The target is the Co2+/Mg2+ efflux protein ApaG from a Saprospiraceae bacterium: MTSLTTKGVNVDIKVDFHTESDTDGRAGFIFIYHISIRNHNRFPVQLLSRHWRIFDSNGEVRYVDGEGVVGLQPIIEPDQIFDYSSFCNLSTELGTMSGTYTLENLHSGNLFEVDIPTFELATPAIMN

The starting design is a 63-residue minibinder: MSFLEIGSQKKGDKWVLYVKYTYEDGTEKLDPPQVFNTKEEAEKMGKEYLEKLFELLKNIPKK

In silico complex, binder last:
């Protein structure tokens, strides 16, 4: 469990190792991450975009940028939560993810970034 | 990288589940939003999507 609050928006993360990926000779390790985004501000926010940095322990770094999450740009009202889950495929048993969300304050129209705290992707085997 | 995204949010007194698939060629499919009376029902359905996807992705025997 990793948690960080930026400008009144809390990002909580849980990670599970699911399985090895064996598709078409591309070995990999699939991790599921679960994110809860909680708005503690008195104004509604809208999640406009996401920016990810993915580090694989073999030295590979990947960047993923996209509009919204789950095919939408959710509005999160004061005290509301938006939950979502997705996957990360690593070539090794160990890596990290980090990034930012870009949100809009719907009362002011101002954009701001919320940190996604760095979290580890590790299989049970590597953790020994 | 992601091939399945599952989101949920409370709307009024109901819970809405959102599901998006991303295929290897980059095309995306959005399932219609599903509405549930409780958070627990929405979470259970989300887990079923995950389980179905991962059973489809297994290509190598475990033994």
């Amino acid at each position: 469990m990793t948690s960080l609050t930026t400008k009144g928006v809390n990002v909580d993360i849980k990670v599970d190792f699911h399985t090895e990926s064996d598709t078409d000779g591309r070995a990999g390790f699939i991790f599921i991450y679960h994110i809860s985004i909680r708005n503690h501000n008195r104004f509604p926010v809208q999640l406009l975009s996401r920016h990810w940095r993915i580090f694989d322990s073999n030295g590979e770094v990947r960047y993923v940028d996209g509009e919204g999450v789950v095919g939408l740009q959710p509005i999160i009202e004061p005290d509301q939560i938006f939950d979502y889950s997705s996957f990360c495929n690593l070539s090794t048993e160990l890596g990290t993810m980090s990034g930012t969300y870009t949100l809009e304050n719907l009362h002011s129209g101002n954009l701001f970034e919320v940190d996604i705290p760095t979290f580890e992707l590790a299989t049970p085997a590597i953790m020994n | 990288m992601s091939f399945l995204e599952i989101g949920s949010q409370k709307k009024g007194d109901k819970w809405v589940l959102y599901v998006k698939y991303t295929y290897e060629d980059g095309t995306e499919k959005l399932d219609p939003p599903q509405v549930f009376n409780t958070k627990e029902e929405a979470e259970k359905m989300g887990k079923e999507y995950l389980e179905k996807l991962f059973e489809l992705l297994k290509n190598i025997p475990k033994k």

The site lies along the edge of a target β-sheet. The binder's first strand pairs with it through backbone hydrogen bonds to target Gln80, Asp83, Ser85 and Ser86. The binder's second strand rests against target Val70, Leu72 and Phe82, and its helix covers target His18, Ile30, Ile32 and Phe87.

All structures and outcomes here are computed, by comparing predicted interfaces, and none is measured. Each candidate alters the running best, which is initially the starting design.

The first candidate changes glycine 7 to threonine and glutamine 9 to glutamate, both in the first strand. Gly7 grazes target Val70 and Phe82 to Tyr84, while Gln9 hydrogen-bonds to target Gln80 and the Ile75 backbone. The variant shows a large predicted loss in affinity, and no reliable pose emerges. Threonine may crowd the strand pairing, or glutamate may miss the amide's ability to donate hydrogen bonds.

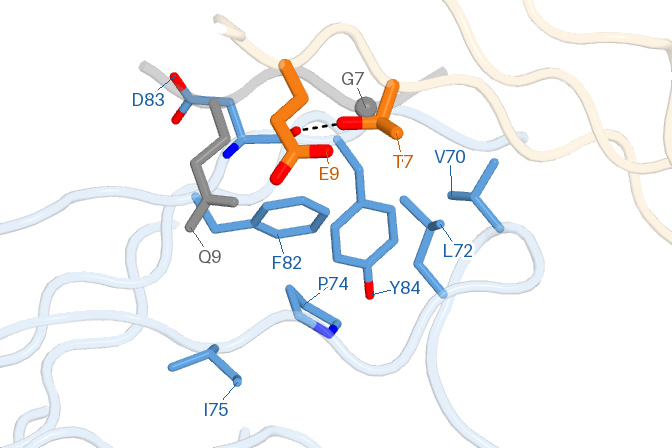
Glycine 7 to threonine and glutamine 9 to glutamate near target Val70, Ile75 and Phe82, with old side chains gray, new ones orange and target residues blue. These views use one predicted model apiece and draw its polar contacts as dashes; the description keeps to bonds found in a majority of the models.

Next come methionine 1 to leucine and lysine 20 to arginine. Met1 brushes target Arg62 and Asn89; Lys20, in the second strand, lies on target Val70 near the like-charged Arg50. The modelled interface is plausibly far less stable, and the binder's placement becomes uncertain. Arginine's bulkier head may fit poorly, though either change could be responsible.

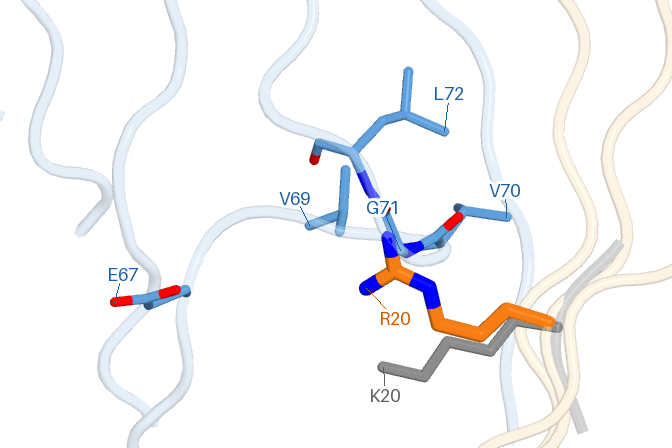
Lysine 20 to arginine, laid onto the earlier pose, near target Val70, Gly71 and Leu72.

Another candidate pairs glutamate 5 to aspartate with lysine 39 to valine. Glu5 forms a salt bridge with target Arg50 and both packs and hydrogen-bonds at Val70; Lys39, in the helix, hardly reaches target Asp83. In prediction, this looks like a much worse binder than the running best. With no dependable pose, a shortened acid cannot be distinguished from a helix disturbed by valine as the cause.

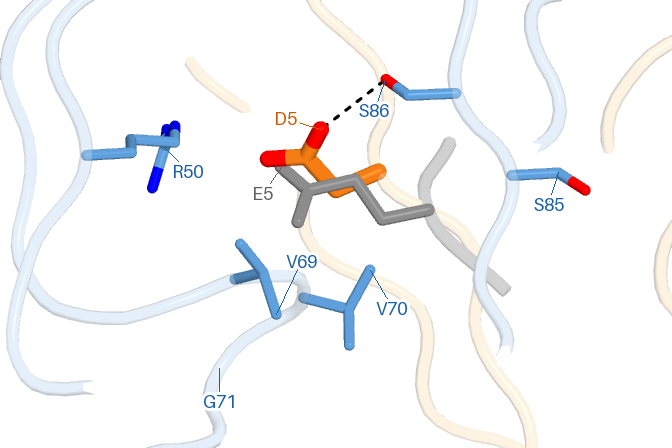
Glutamate 5 to aspartate near target Arg50, Val70 and Ser86.

In the helix, phenylalanine 54 goes to valine and asparagine 59 to phenylalanine. Phe54 covers target His18, Ile30, Ile32 and Phe87, whereas Asn59 has no lasting contact. The predicted interaction is essentially unaffected. Val54 keeps all but Ile30, which binder Leu57 picks up, and Phe59 stays unengaged. The large ring seems dispensable.

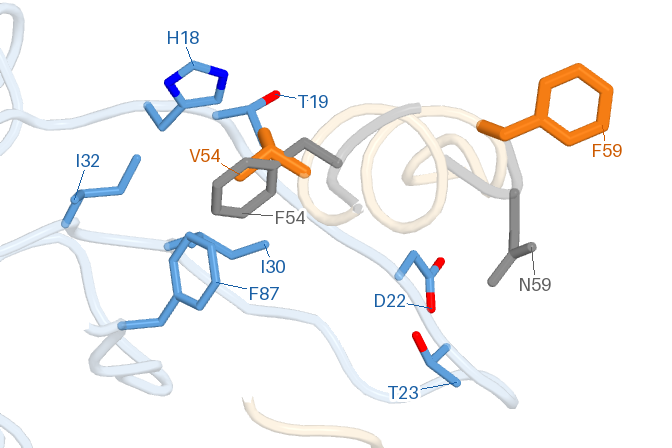
Phenylalanine 54 to valine and asparagine 59 to phenylalanine, with target His18, Ile30, Ile32 and Phe87.

The next changes are glutamine 9 to arginine, leucine 50 to isoleucine and isoleucine 60 to leucine. Besides its hydrogen bonds, Gln9 packs against target Gln80 and Phe82. Leu50 sits on target Phe87, and Ile60, in the tail, skims target Asp22. The complex is predicted to be less stable. Arg9 retains the hydrogen bonds but not the Gln80 packing, Ile50 still meets Phe87, and Leu60 makes no steady contact. A looser fit at position 9 is one possible cause.

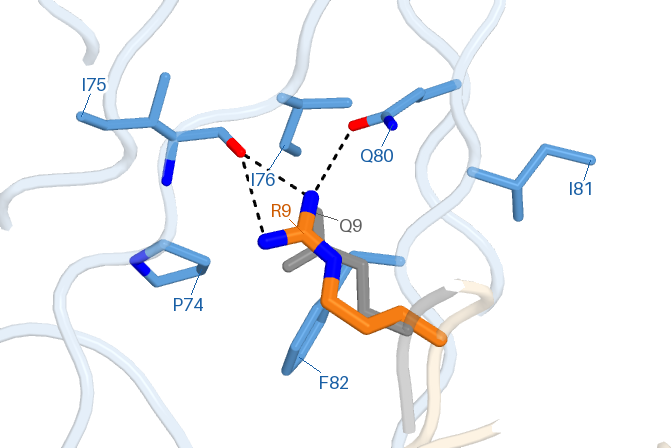
Glutamine 9 to arginine near target Ile75, Gln80 and Phe82.

Isoleucine 6 to alanine is tried with lysine 20 to glutamate. Ile6 pairs its backbone with target Ser85, and Lys20 lies near the target's positive Arg50. The computed result is a large loss in affinity. Ala6 keeps the pairing and Glu20 bonds to the target Gly71 backbone, but no salt bridge with Arg50 appears. Binder Gln9 loses its bond to target Gln80, and binder Tyr18 and Leu53 leave target Phe82 and Phe87 respectively, suggesting a widespread loosening.

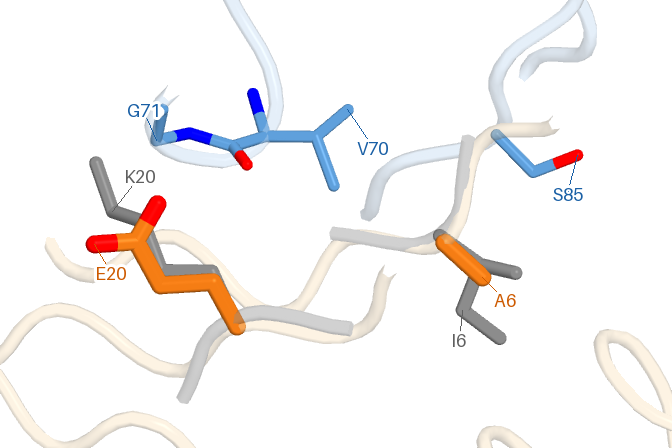
Isoleucine 6 to alanine and lysine 20 to glutamate near target Val70, Gly71 and Ser85.

Now phenylalanine 3 goes to valine and phenylalanine 54 to threonine. Both rings touch target Phe87, one from the first strand and one from the helix. The predicted interface is plausibly as stable as before. Val3 loses contact, and Thr54 keeps only target His18, now with a hydrogen bond. That bond may offset some lost packing.

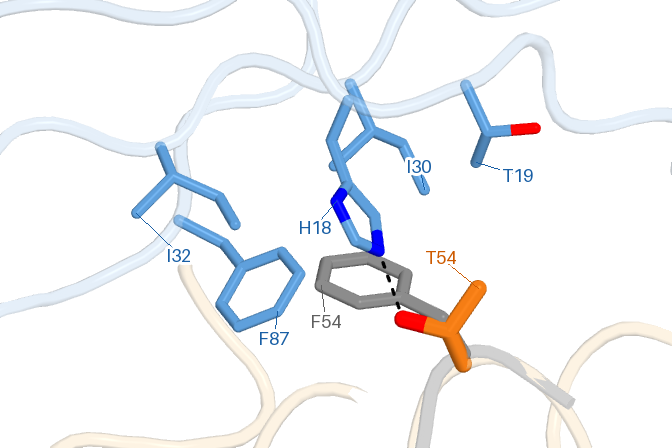
Phenylalanine 54 to threonine near target His18, Ile30 and Phe87.

Glutamate 5 to threonine and glutamine 9 to leucine replace the side chains that bond to target Arg50 and Val70, and to Ile75 and Gln80, respectively. The variant is predicted to bind far worse than the running best and finds no convincing pose. Leucine cannot make glutamine's hydrogen bonds and threonine cannot form a salt bridge, so both may contribute.

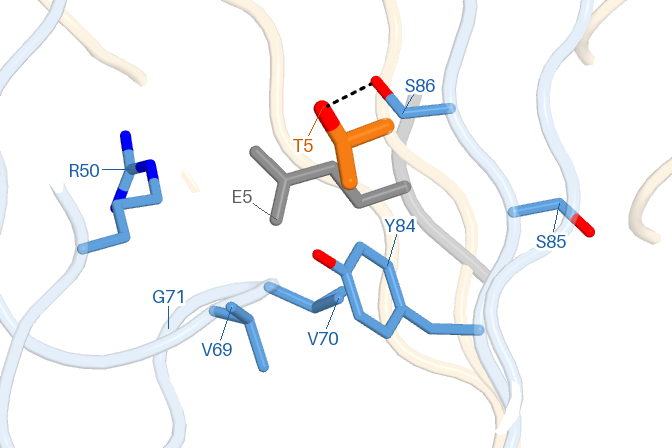
Glutamate 5 to threonine near target Arg50, Val70 and Ser86.

Glutamate 5 to threonine returns alongside phenylalanine 54 to leucine, altering the link to target Arg50 and the helix's cover over target Ile30, Ile32 and Phe87. The modelled interaction suffers. Thr5 packs on target Val70 and hydrogen-bonds to Ser86 but gives up Arg50, while Leu54 touches only target His18. Since smaller residues have been tolerated at 54, position 5 is the likelier cause.

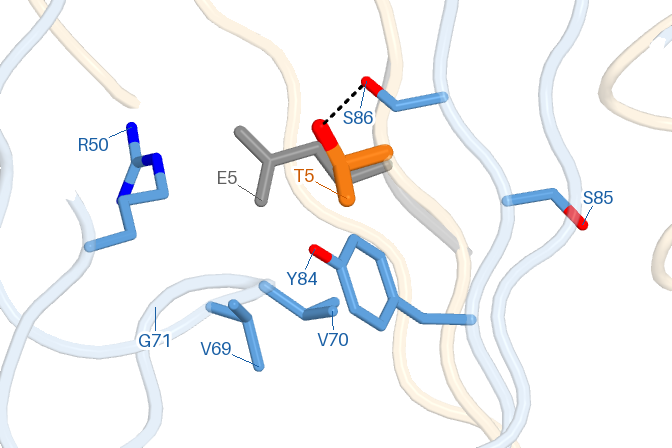
Glutamate 5 to threonine beside target Arg50, Val70, Ser85 and Ser86.

The following candidate combines leucine 4 to aspartate, phenylalanine 54 to glutamate and isoleucine 60 to valine. Leu4 bonds through its backbone to target Ser86 and shares Phe87 with binder Phe54; Ile60 is peripheral. The computed complex is about equally stable. Asp4 and Val60 only graze the target, and Glu54 keeps just His18. New contacts, from binder Glu5 to target Ser86 and binder Leu30 to target Leu72, may compensate.

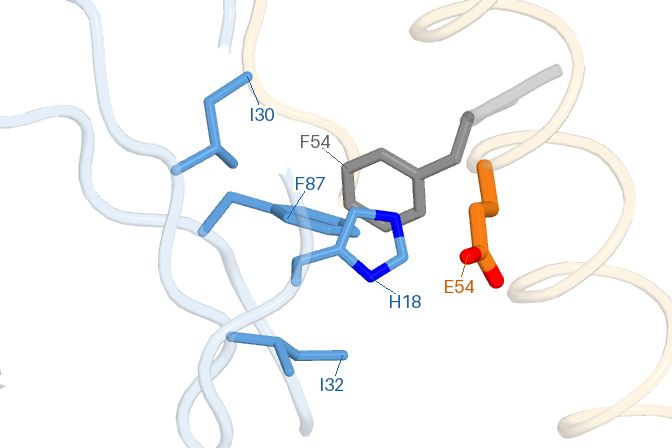
Phenylalanine 54 to glutamate near target His18, Ile30, Ile32 and Phe87.

Next are phenylalanine 3 to asparagine, phenylalanine 54 to leucine and lysine 63 to glutamine. Both rings lie on target Phe87, and the terminal Lys63 has no regular partner. The variant shows a predicted gain in affinity and becomes the running best, carrying all three changes forward. Asn3 hydrogen-bonds to target Ser86, Leu54 packs on target His18, Ile30 and Ile32, and binder Leu57 reaches Phe87. Gln63 remains free. A polar partner may suit the serine, although no change is isolated.

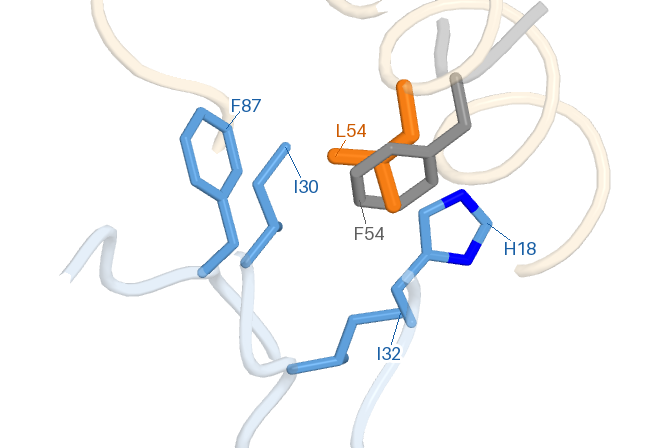
Phenylalanine 54 to leucine near target His18, Ile30, Ile32 and Phe87.

On this design, asparagine 3 to tyrosine joins glycine 7 to threonine and glutamine 9 to glutamate. Asn3 bonds to target Ser86, Gly7 lies close to the target strand, and Gln9 holds target Ile75 and Gln80. The predicted interface is plausibly far less stable, with no trustworthy pose. The changes at 7 and 9 did the same earlier, so tyrosine need not be the cause.

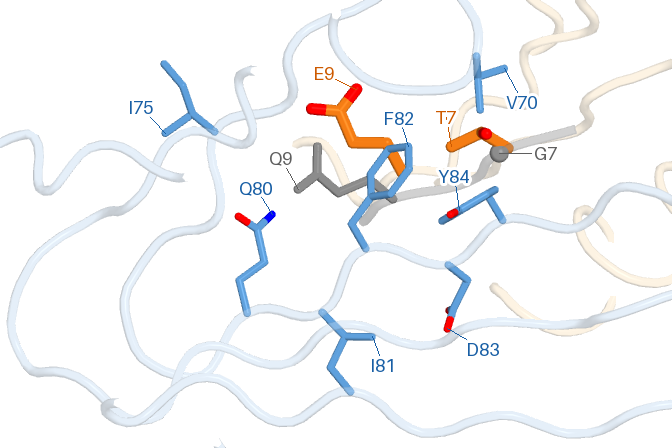
Glutamine 9 to glutamate and glycine 7 to threonine, laid onto the earlier pose, near target Ile75, Gln80 and Phe82.

Asparagine 3 to valine and lysine 20 to leucine put hydrophobic groups in place of the partner of target Ser86 and the charge near target Arg50. As modelled, this looks like a worse binder than the running best. Val3 packs on target Phe87 and Leu20 on target Val70 and Gly71, but binder residues 3 and 4 both lose their bonds to Ser86. The added packing apparently does not repay that loss.

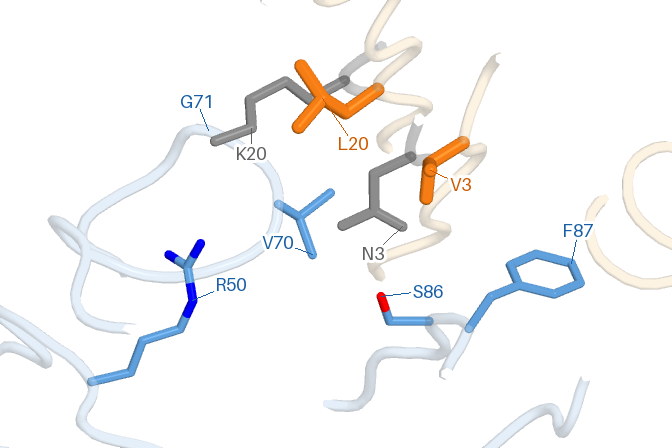
Lysine 20 to leucine and asparagine 3 to valine near target Arg50, Val70, Ser86 and Phe87.

Then come leucine 53 to phenylalanine and isoleucine 60 to leucine. Leu53, in the helix, rests on target Phe87, while Ile60 has no settled contact. The predicted interaction benefits, and both changes enter the running best. Phe53 stays on Phe87, and Leu60 brushes target Thr23. Binder Asn3 and Leu4 also engage Phe87, and binder Leu50 meets target Ser85. Aromatic packing may tighten this cluster, though the tail change could contribute.

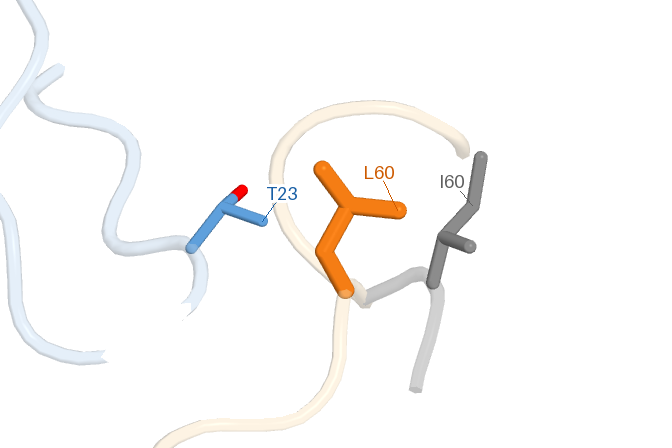
Isoleucine 60 to leucine beside target Thr23.

Tyrosine 18 to glutamine is paired with leucine 30 to tryptophan. Tyr18 spans target Val70, Leu72 and Phe82; Leu30, in the third strand, touches target Gly71. The modelled complex is much less stable. Gln18 no longer reaches Phe82, and Trp30 gains no new partner. This hydrophobic patch probably favors a ring at 18, although tryptophan's bulk may also matter.

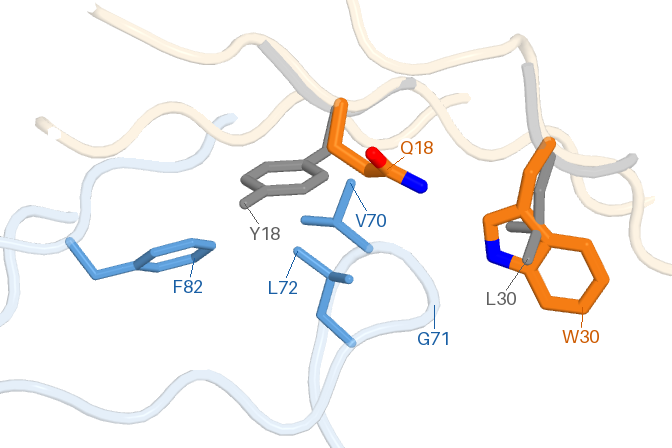
Tyrosine 18 to glutamine and leucine 30 to tryptophan near target Val70, Gly71, Leu72 and Phe82.

Serine 2 to proline now accompanies glutamate 5 to aspartate. Ser2 has no steady contact, and Glu5 here packs and hydrogen-bonds at target Val70 without bridging to Arg50. The prediction is a gain in affinity, so both changes join the running best. Asp5 keeps the packing and bonds to target Ser86. Binder Met1 settles on target Arg26 and Ala27, and binder Glu24 forms a salt bridge with Arg26. Proline makes no contact but may orient the terminus. Aspartate's earlier poor showing thus seems to depend on its context.

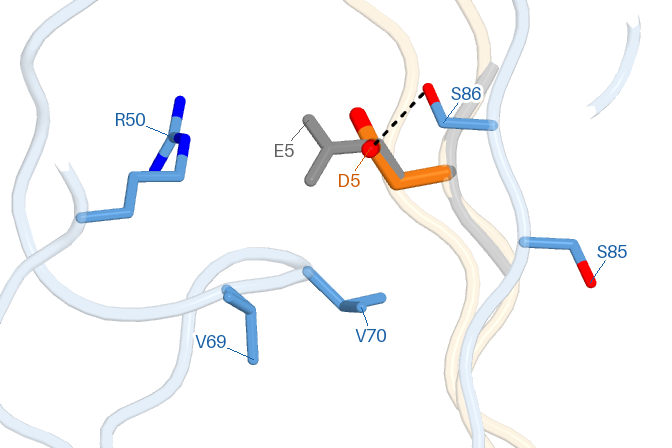
Glutamate 5 to aspartate near target Arg50, Val70, Ser85 and Ser86.

Late in the helix, leucine 57 goes to isoleucine and lysine 58 to aspartate. Leu57 spans target Ile30 and Phe87, while Lys58 skims target Thr19, Glu20 and Ile30. The computed interface is plausibly less stable. Asp58 bonds to target His18, but Ile57 loses Phe87, perhaps because its branching shortens its reach. Binder Met1 also leaves target Arg26, and binder Leu4 loses its bond to target Ser86.

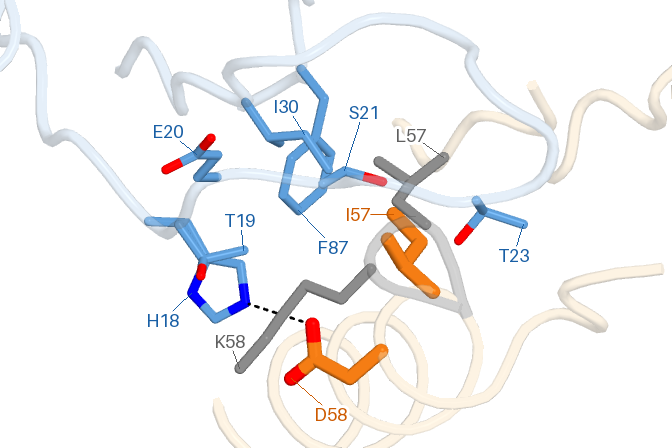
Leucine 57 to isoleucine and lysine 58 to aspartate near target His18, Ile30 and Phe87.

Lysine 20 to glutamine comes with phenylalanine 53 to methionine, affecting contacts with target Val70 and Phe87 respectively. This is predicted to be a far worse binder than the running best. Both contacts survive, and Gln20 bonds to the target Gly71 backbone. However, binder Asn3 loses its bond to Phe87 and binder Glu24 its salt bridge with target Arg26. The local contacts alone do not explain so large a drop.

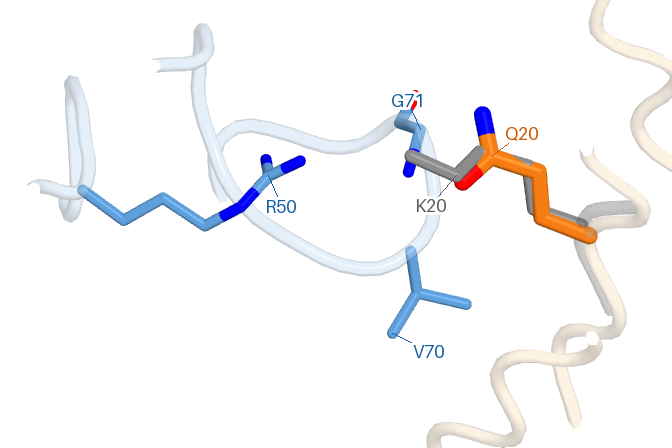
Lysine 20 to glutamine near target Arg50, Val70 and Gly71.

Isoleucine 6 to glutamate is combined with tyrosine 18 to leucine. Ile6 pairs with the backbone of target Ser85, and Tyr18 covers target Leu72 and Phe82. The predicted interaction suffers badly, leaving no clear pose. Glutamate may weaken the pairing strand, or leucine may cover the patch too poorly.

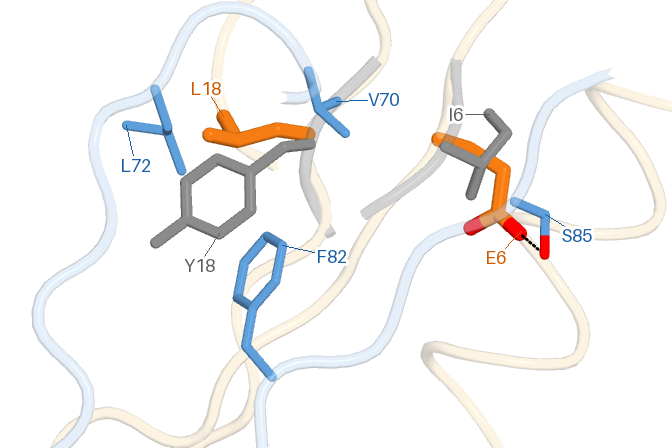
Isoleucine 6 to glutamate and tyrosine 18 to leucine near target Val70, Leu72, Phe82 and Ser85.

The overall best design carries Pro2, Asn3, Asp5, Phe53, Leu54, Leu60 and Gln63. It is predicted to bind far better than the start, with a confidently modelled interface: MPNLDIGSQKKGDKWVLYVKYTYEDGTEKLDPPQVFNTKEEAEKMGKEYLEKFLELLKNLPKQ

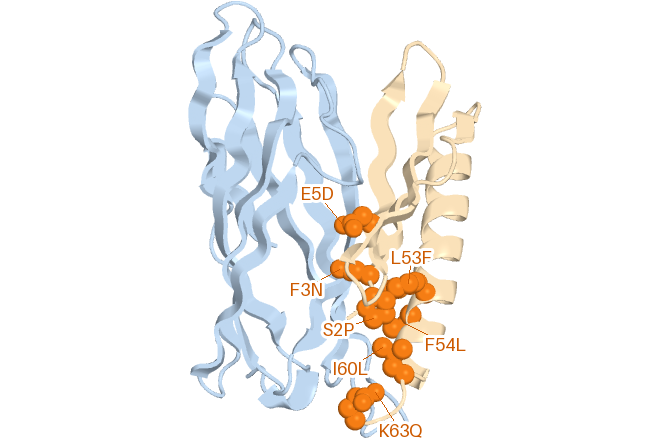
The final complex, with the target pale blue, the binder pale orange and side chains that differ from the start as orange spheres.

The predictions favor a binder that pairs its first strand with the target's edge from Gln80 to Ser86. On that binder strand they favor Ile6, Gly7 and Gln9, whose amide bonds to target Ile75 and Gln80, with short polar side chains at 3 and 5 facing target Ser86. On the second strand they favor aromatic Tyr18 over target Leu72 and Phe82, and Lys20 on target Val70 despite the nearby Arg50. Every candidate altering binder position 6, 7, 9, 18 or 20 fares worse, so such changes are best avoided, though none is tested alone.

Around target Phe87 and Ile30, the predictions favor hydrophobic helix residues, namely Leu50, Phe53, Leu54 and Leu57. Position 54 tolerates considerable variety, whereas candidates with isoleucine at 50 or 57 lose ground. Target Arg26 offers further contacts for binder Glu24 and both termini. Extra bulk or a new hydrogen bond is not favored when it comes at the cost of these interactions.